A binder for this site on the DUF7718 domain-containing protein from Actinomyces faces a mixed chemical problem. Arginines, histidines and acidic residues crowd a strand and its neighboring loops, with a few nonpolar side chains among them. Covering such a surface means displacing water from charged groups, which is costly unless they find new partners.

The target sequence is: MELPDGGYRPPPIHVCEDETYPIDVGPISGPGRHRIVIRLRTYRGRVVDYALQHEWRSSPDDGWQPVFRIDTRHGCIHSHQYHRDRDRETRPIQVLGRNDHAILGASYDESYKQVIDCMEQHFRSWQR

The starting binder is a nanobody (VHH): EVQLVESGGGVVQPGRSLRLSCAASGFTISDYSMHWVRQAPGKGLEWIGNISYDGDTYYNPSLKSLVTISRDDSTNTLYLQMNSLRAEDTAIYYCARFYDDRDDDDDDDWKASWGKGTLVTVSS

Backbone model:
């Protein structure tokens, strides 16, 4: 049995608006800098798909490393906890059924708050 | 052969507590992200939470005050403690081993092994 696909599909990409942009957060409690990369897909002003990725780098010369991600791909609000030395962990937070299109905006607001509020916790998990 | 066997389900009265067990064989549960998922009659699957490699737990926000996940590495057993049970908690409860393929950058393809489930009926 594979992870469940809830059947939700956003409108076709060509009728949606897509935006991707970083938000610089800066240092938190250790070396390096943090950012959140946001991918947001909207249809007629409503959020229909999104991804939020917390990233870190140790210096400006280094590439960004994923630390934590929440996205809505494959009909499921799910998160990935990345780790420096182990396989990432996936959590299928909420399976989205065909009629769940209306909850994506509130879901985005909740997920954004989680990523912001838990950046230090997610970074400590990454380091382990 | 990987096997997951849930137990501890049954009929319970509203307001009571229940602990489910998941006996794992064929792998070491502390090497994987271990999950509980449930499916109420006529509904889709609902993720309850997981316990990470390092023992940290994460929960569905809608359930986090009602459930606790733990594991016993010496017996290779996963647990779900449920408190203040309500009629809407009636469901088949499954444990699952989730594994994410590190070679797949698309993030589309993760794998799970599932148990057969244990039925919990909350009824007066």
């Amino acid at each position: 049995m594979e992870l469940p696909d809830g059947g939700y599909r956003p409108p076709p990409i060509h009728v949606c608006e897509d935006e991707t942009y970083p938000i610089d957060v800066g240092p938190i409690s250790g070396p390096g800098r943090h950012r959140i990369v946001i991918r947001l897909r909207t249809y007629r002003g409503r959020v229909v798909d999104y991804a939020l990725q917390h990233e870190w780098r140790s210096s400006p010369d280094d590439g960004w490393q994923p630390v934590f991600r929440i996205d809505t791909r494959h009909g499921c609000i799910h998160s990935h906890q990345y780790h420096r030395d182990r396989d990432r962990e996936t959590r299928p937070i909420q399976v989205l059924g065909r009629n769940d299109h209306a909850i994506l905006g509130a879901s985005y607001d909740e997920s954004y708050k989680q990523v912001i509020d838990c950046m230090e916790q997610h970074f400590r998990s990454w380091q382990r | 052969e990987v096997q997951l066997v849930e137990s501890g389900g049954g009929v319970v009265q509203p307001g009571r507590s229940l602990r489910l067990s998941c006996a794992a064989s064929g792998f070491t549960i502390s090497d994987y992200s271990m999950h509980w998922v449930r499916q109420a009659p006529g509904k889709g699957l609902e993720w309850i939470g997981n316990i990470s490699y390092d023992g940290d737990t994460y929960y569905n926000p809608s359930l986090k005050s009602l459930v606790t996940i733990s594991r016993d590495d010496s017996t290779n057993t996963l647990y779900l403690q449920m408190n203040s049970l309500r009629a809407e908690d009636t469901a088949i409860y499954y444990c699952a081993r989730f594994y994410d393929d590190r070679d797949d950058d698309d993030d589309d393809d993760w794998k799970a092994s599932w148990g057969k489930g244990t039925l919990v009926t909350v009824s007066s």

All structures and outcomes here come from prediction rather than measurement, so real binding may differ. Residues are numbered sequentially along each chain, not by an antibody scheme. Each mutant is made from the running best and compared with it, beginning with the starting nanobody.

The binder's Ser33, in CDR1, rests against target Glu89, while its Asn50, in CDR2, hydrogen-bonds to and lies against target Arg91. Is the S33K, N50H mutant a predicted gain, a loss or neutral for binding?

It is a large predicted loss, and no reliable complex emerges. Lysine might seem a good partner for Glu89, but both new side chains are bigger and may crowd the strand. Neither substitution can be blamed alone.

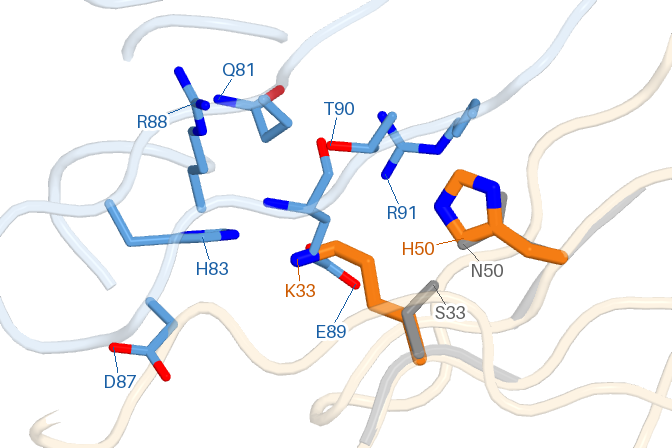
S33K and N50H are laid onto the earlier pose near target Glu89 and Arg91, with old side chains gray, new ones orange and target residues blue. These views use one predicted model apiece and draw its polar contacts as dashes; a bond that most other predictions lack is treated as absent in the text.

Asp107, in the binder's CDR3, only grazes target Arg73, His74 and Arg88. Could D107S weaken the interaction?

That is unlikely, as predicted binding stays similar, and the substitution is not kept. Ser107 brushes His74, while binder Asp108 stops resting on that histidine. The charge at position 107 seems to contribute little in this design.

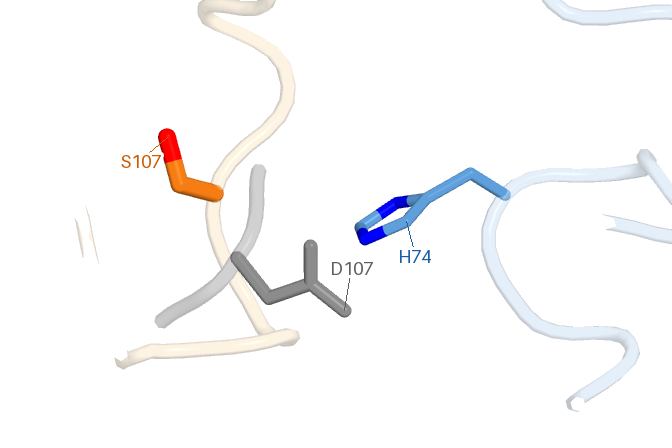
D107S appears beside target His74, with the old binder laid onto the new pose.

Binder Ser33 contacts target Glu89, and Ala112 in CDR3 just reaches target Met1. Is the expected effect of S33V with A112I on affinity positive, negative or null?

The expected effect is strongly negative, and the nanobody cannot be placed with confidence. Both substitutions add branched, nonpolar bulk. Valine may suit the charged Glu89 poorly, although the isoleucine could also be responsible.

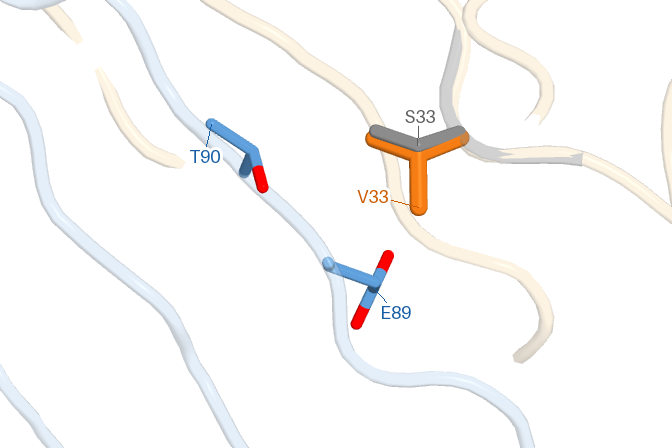
S33V is overlaid on the earlier pose beside target Glu89 and Thr90.

Phe98, in the binder's CDR3, lies against target Leu3 and Pro92. Would you label F98D a gain, a loss or neutral for predicted binding?

This is a large loss in predicted binding, with no dependable pose. Leucine and proline offer a nonpolar patch that suits a phenyl ring. Aspartate probably leaves that patch uncovered and brings a charge that neither residue can satisfy.

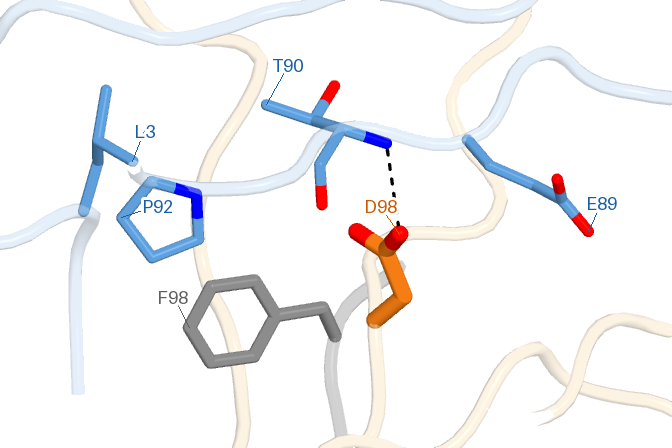
F98D is shown with target Leu3, Glu89, Thr90 and Pro92.

In CDR2, binder Ser52 hydrogen-bonds to target Glu89. Its neighbor Tyr53 sits against target His83, Arg86 and Glu89 and bonds to the backbone of Asp87. Could S52D with Y53D weaken the interaction?

Yes, it is predicted to weaken it greatly, leaving no well-defined complex. Two new carboxylates would plausibly repel Glu89 and Asp87, and the ring's packing surface is gone too. The pair does not separate these costs.

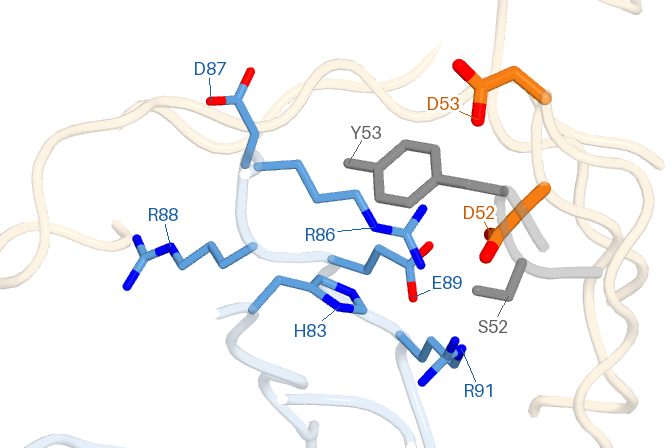
S52D and Y53D are shown among target His83, Arg86, Asp87 and Glu89.

The binder's Trp110, in CDR3, leans on target Leu3, His78 and Thr90. Is the modelled effect of W110Q on affinity positive, negative or null?

The modelled effect is positive, and this mutant becomes the running best. Gln110 keeps the Leu3 contact and hydrogen-bonds to Thr90. Binder Asp100 gives up its own bond to Thr90 and sits near the like charge of target Asp87, while binder Trp114 gains a bond to the backbone of target Glu2. A flexible amide may suit the threonine better than a bulky indole does.

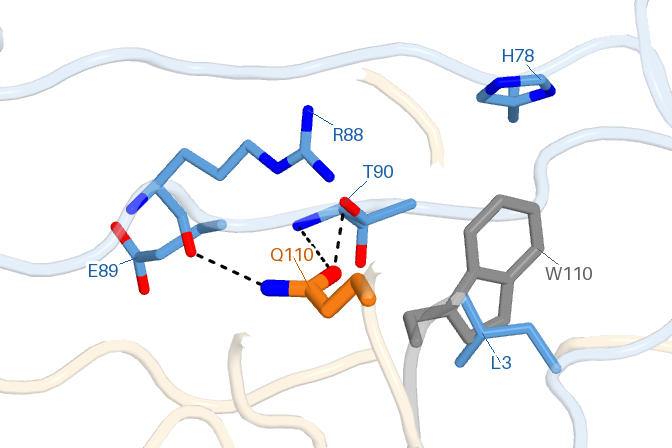
W110Q is shown with target Leu3, His78 and Thr90.

Binder Tyr53 now contacts target Arg86, Asp87 and Glu89, still bonding to the Asp87 backbone, and binder Ala112 skims target Met1, Glu2 and Leu3. Does Y53F with A112G count as a predicted gain, a loss or neutral?

It counts as a large predicted loss, with the binding arrangement left uncertain. Phenylalanine keeps the ring but lacks the hydroxyl, so the bond to Asp87 may matter. Glycine could also loosen CDR3, which prevents a firm assignment.

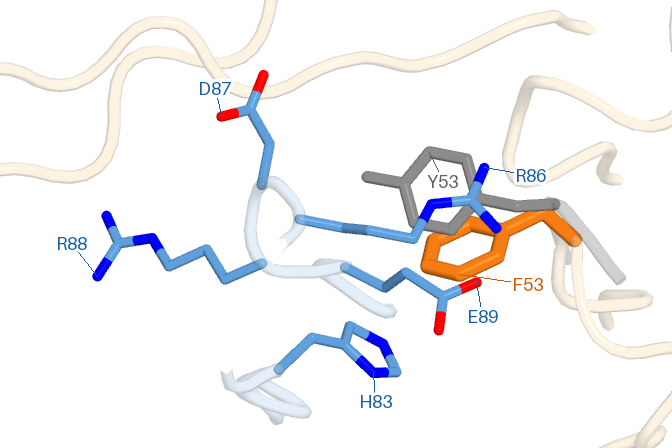
Y53F is shown near target His83, Arg86, Asp87 and Glu89.

Asp108, in the binder's CDR3, touches and hydrogen-bonds to target His74. Could D108L weaken the interaction?

Probably not, since computed binding is about the same, and the running best stands. Leu108 lies against target His74 and His78. Binder Asp106 picks up a bond to His74 and binder Leu45 meets target Met1, but binder Trp114 loses its contacts with target Glu2 and Pro4. These gains and losses may simply cancel.

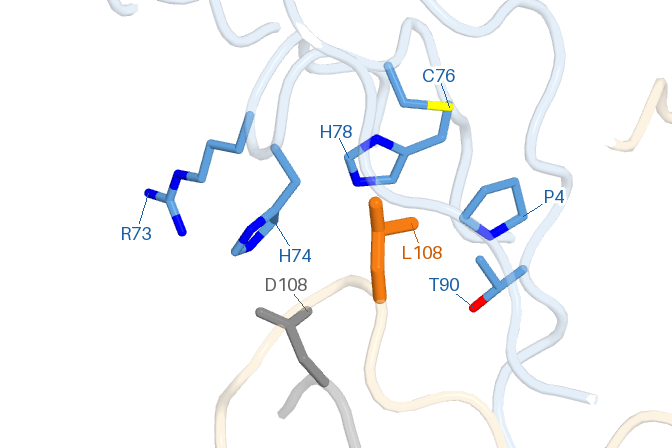
D108L appears near target His74 and His78, with the old binder laid onto the new pose.

Binder Ser30, in CDR1, has no steady partner, whereas binder Ser52 hydrogen-bonds to target Glu89. Is the predicted effect of S30E with S52A on affinity positive, negative or null?

The prediction is sharply negative and yields no trustworthy pose. Alanine has no hydroxyl to offer Glu89, which is the more direct explanation, but harm from the added charge at position 30 cannot be excluded.

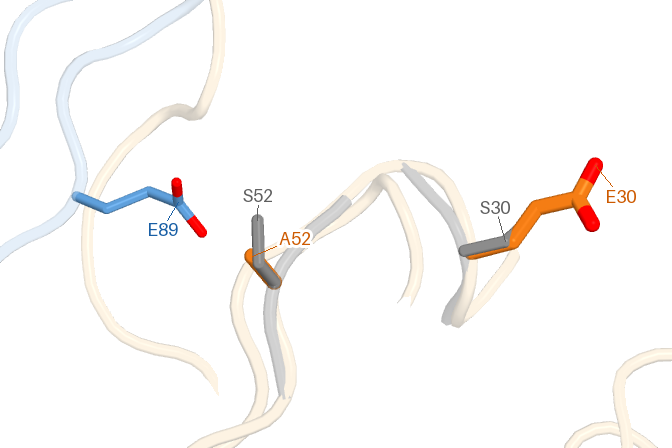
S30E and S52A are overlaid on the earlier pose with target Glu89.

The binder's Tyr58, in CDR2, rests on target Arg91, and its Asp109, in CDR3, lightly touches target Arg88. Is Y58L with D109A a gain, a loss or neutral for modelled binding?

It is a large modelled loss, and the nanobody has no settled position. An aromatic face can pair favorably with arginine's flat, charged group in a way leucine cannot. That may explain the result, though D109A could contribute.

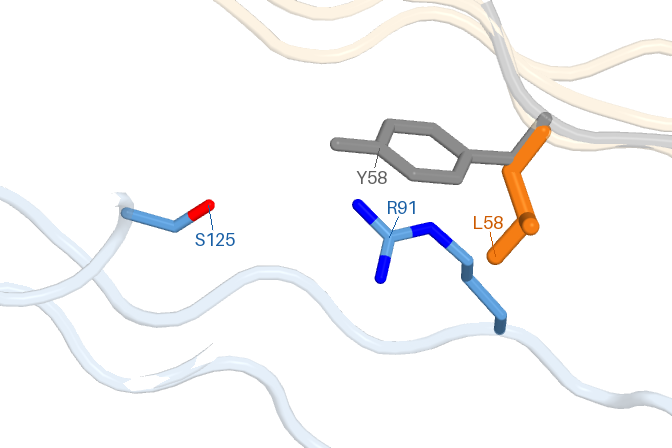
Y58L is laid onto the earlier pose near target Arg91 and Ser125.

Binder Asp31, in CDR1, makes no lasting target contact, while Arg102 in CDR3 forms a salt bridge with target Asp87. Could D31T with R102K weaken the interaction?

That is unlikely, for the pair is predicted to strengthen it, and both join the running best. Thr31 has no steady partner either, and Lys102 only grazes Asp87. In the binder's framework, Leu45 and Pro61 gain contacts with target Met1 and Ile93, respectively, and the backbone of binder Asp100 bonds to Asp87. Three links disappear: those from binder Asp108, Gln110 and Trp114 to target His74 (a hydrogen bond), Leu3 and Glu2. The interface may be settling differently, but the contacts do not clearly explain the gain or credit either substitution.

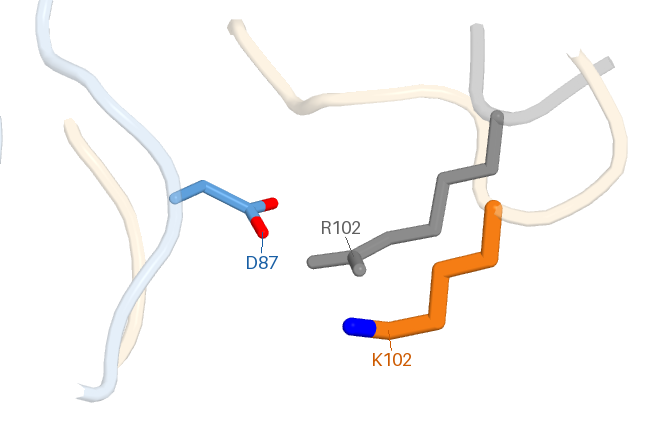
R102K is shown beside target Asp87.

In this running best, binder Tyr53 nestles against target His83, Arg86 and Glu89 and bonds to the Asp87 backbone. Is the expected effect of Y53N on affinity positive, negative or null?

It is expected to be strongly negative, with no convincing complex. Here the loss belongs to position 53 alone. Asparagine can form hydrogen bonds, but it is probably too short to reproduce tyrosine's reach and broad contact with the loop.

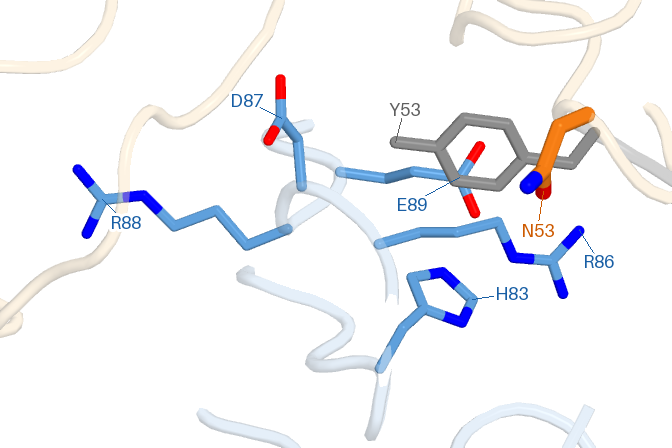
Y53N is overlaid on the earlier pose among target His83, Arg86, Asp87 and Glu89.

Binder Gln110 now touches target Arg88 and hydrogen-bonds to the backbones of Arg88 and Thr90, as well as to the Thr90 side chain. Would you call the reversal Q110W a predicted gain, a loss or neutral?

It is a predicted loss, so glutamine stays. Tryptophan returns to target Leu3, His78 and Thr90 without those bonds. Binder Pro61 also leaves target Ile93, and binder Asp100 loses hydrogen bonds to target Asp87 and Arg88. Both directions of the swap suggest that polar bonding is worth more here than bulk.

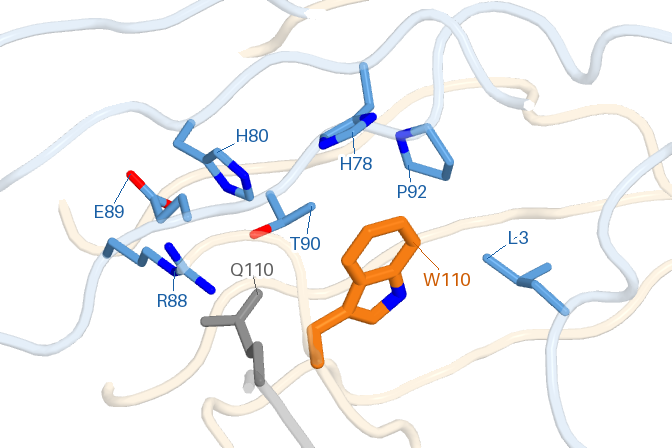
Q110W is shown with target Leu3, His78, Arg88 and Thr90.

The binder's Tyr58 still lies against target Arg91. Could Y58I weaken the interaction?

Yes, the computed interaction is far weaker, and no reliable pose is found. With no second substitution involved, the loss traces to position 58. Nonpolar character alone seems insufficient, perhaps because branched isoleucine gives arginine no flat face to lie on.

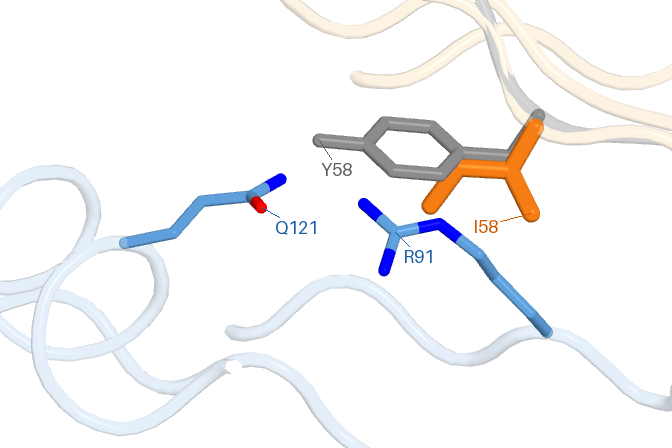
Y58I is laid onto the earlier pose near target Arg91 and Gln121.

In the binder's CDR2, Asp54 forms a salt bridge with target Arg128, and Tyr58 contacts target Arg91. Is the modelled effect of D54E with Y58N on affinity positive, negative or null?

The modelled effect is heavily negative, and the complex is poorly defined. Glutamate keeps the charge, though its extra length could disturb the salt bridge. Losing the ring is the likelier cause, in keeping with the leucine and isoleucine mutants.

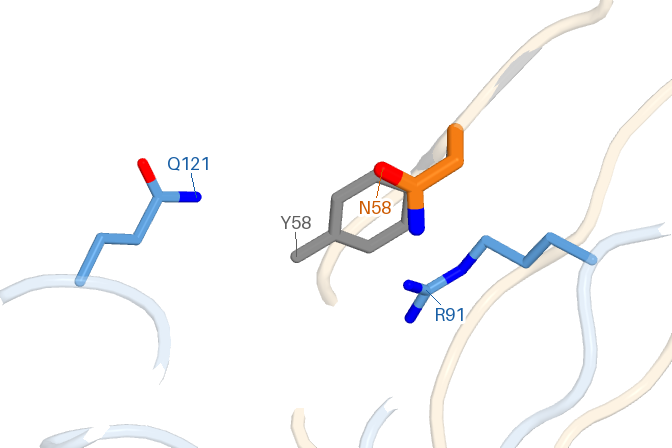
Y58N is overlaid on the earlier pose with target Arg91 and Gln121.

Binder Tyr58 leans on target Arg91, and the backbone of binder Asp107 now hydrogen-bonds to target Arg88. Is Y58I with D107M a gain, a loss or neutral for predicted binding?

It is a large predicted loss, again without a credible placement. Y58I does similar damage by itself, so methionine evidently fails to rescue it, and its own effect remains unknown.

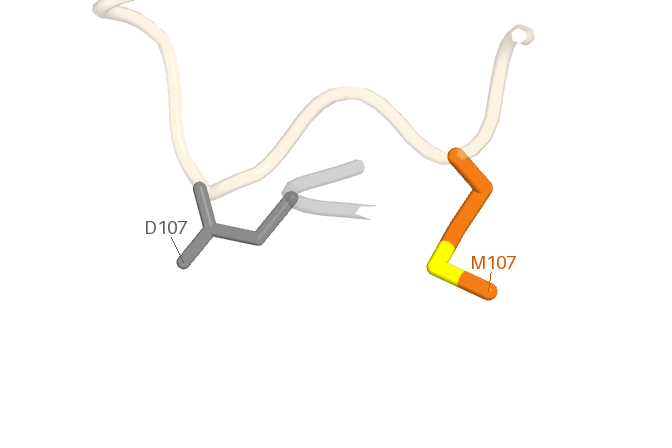
D107M is laid onto the earlier pose, with no target residue close enough to draw.

In CDR3, binder Asp104 has no steady target contact, and binder Asp109 bonds through its backbone to target Arg88. Could D104S with D109K weaken the interaction?

That is unlikely, as predicted binding improves, and both substitutions are kept. Ser104 has no steady contact either, and Lys109 merely brushes Arg88, so the contacts do not explain the gain. Reducing the charge of this very acidic loop may ease repulsion within it, but neither substitution is tested alone.

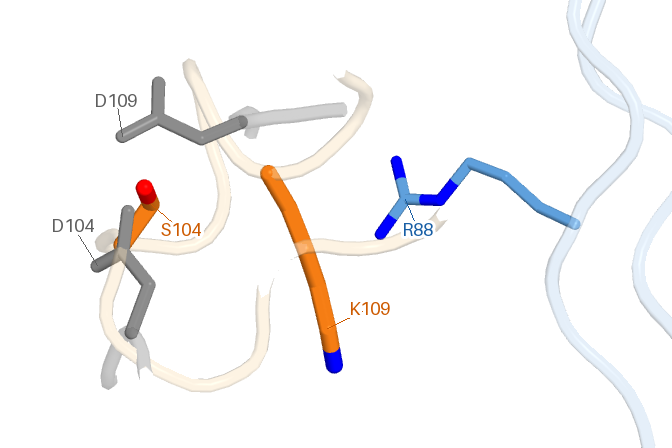
D104S and D109K are shown with target Arg88.

The overall best design carries D31T, R102K, D104S, D109K and W110Q. It is predicted to bind far better than the starting nanobody, with a confidently modelled interface.

Its sequence is: EVQLVESGGGVVQPGRSLRLSCAASGFTISTYSMHWVRQAPGKGLEWIGNISYDGDTYYNPSLKSLVTISRDDSTNTLYLQMNSLRAEDTAIYYCARFYDDKDSDDDDKQKASWGKGTLVTVSS

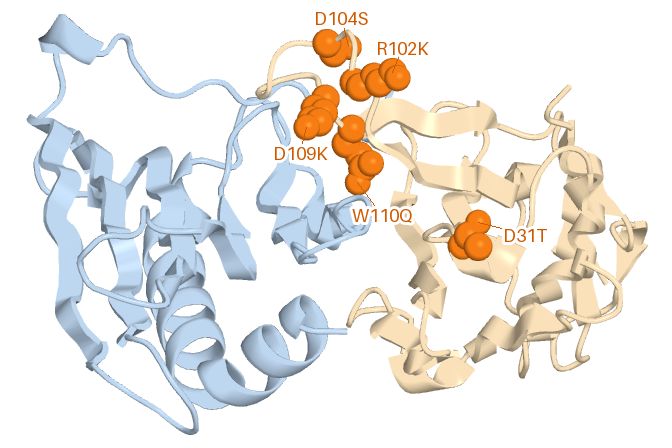
The final complex has the target in pale blue and the binder in pale orange, with side chains that differ from the start as orange spheres.

The predictions favor a binder that grips the target's strand from Glu89 to Ile93 and the loop before it. Single substitutions give the clearest support to binder Tyr53 against that loop, Tyr58 against target Arg91, Phe98 on target Leu3 and Pro92, and a hydrogen-bonding glutamine at position 110 beside target Thr90. Small polar side chains at binder positions 33, 50 and 52 also appear preferred around Glu89 and Arg91, although that evidence comes from paired substitutions. In the final model, binder Trp47 covers target Arg91 through Ile93, and binder Asp54, Asp100 and Asp107 form salt bridges with target Arg128, Arg88 and Arg73, respectively, though none of these is shown to be essential.

The predictions disfavor removing the rings at binder positions 53, 58 and 98, restoring tryptophan at 110, and probably adding bulk or acid beside target Glu89. They leave the most room for variation among the CDR3 positions tested from 102 to 109, where a less acidic loop is tolerated and may be preferred.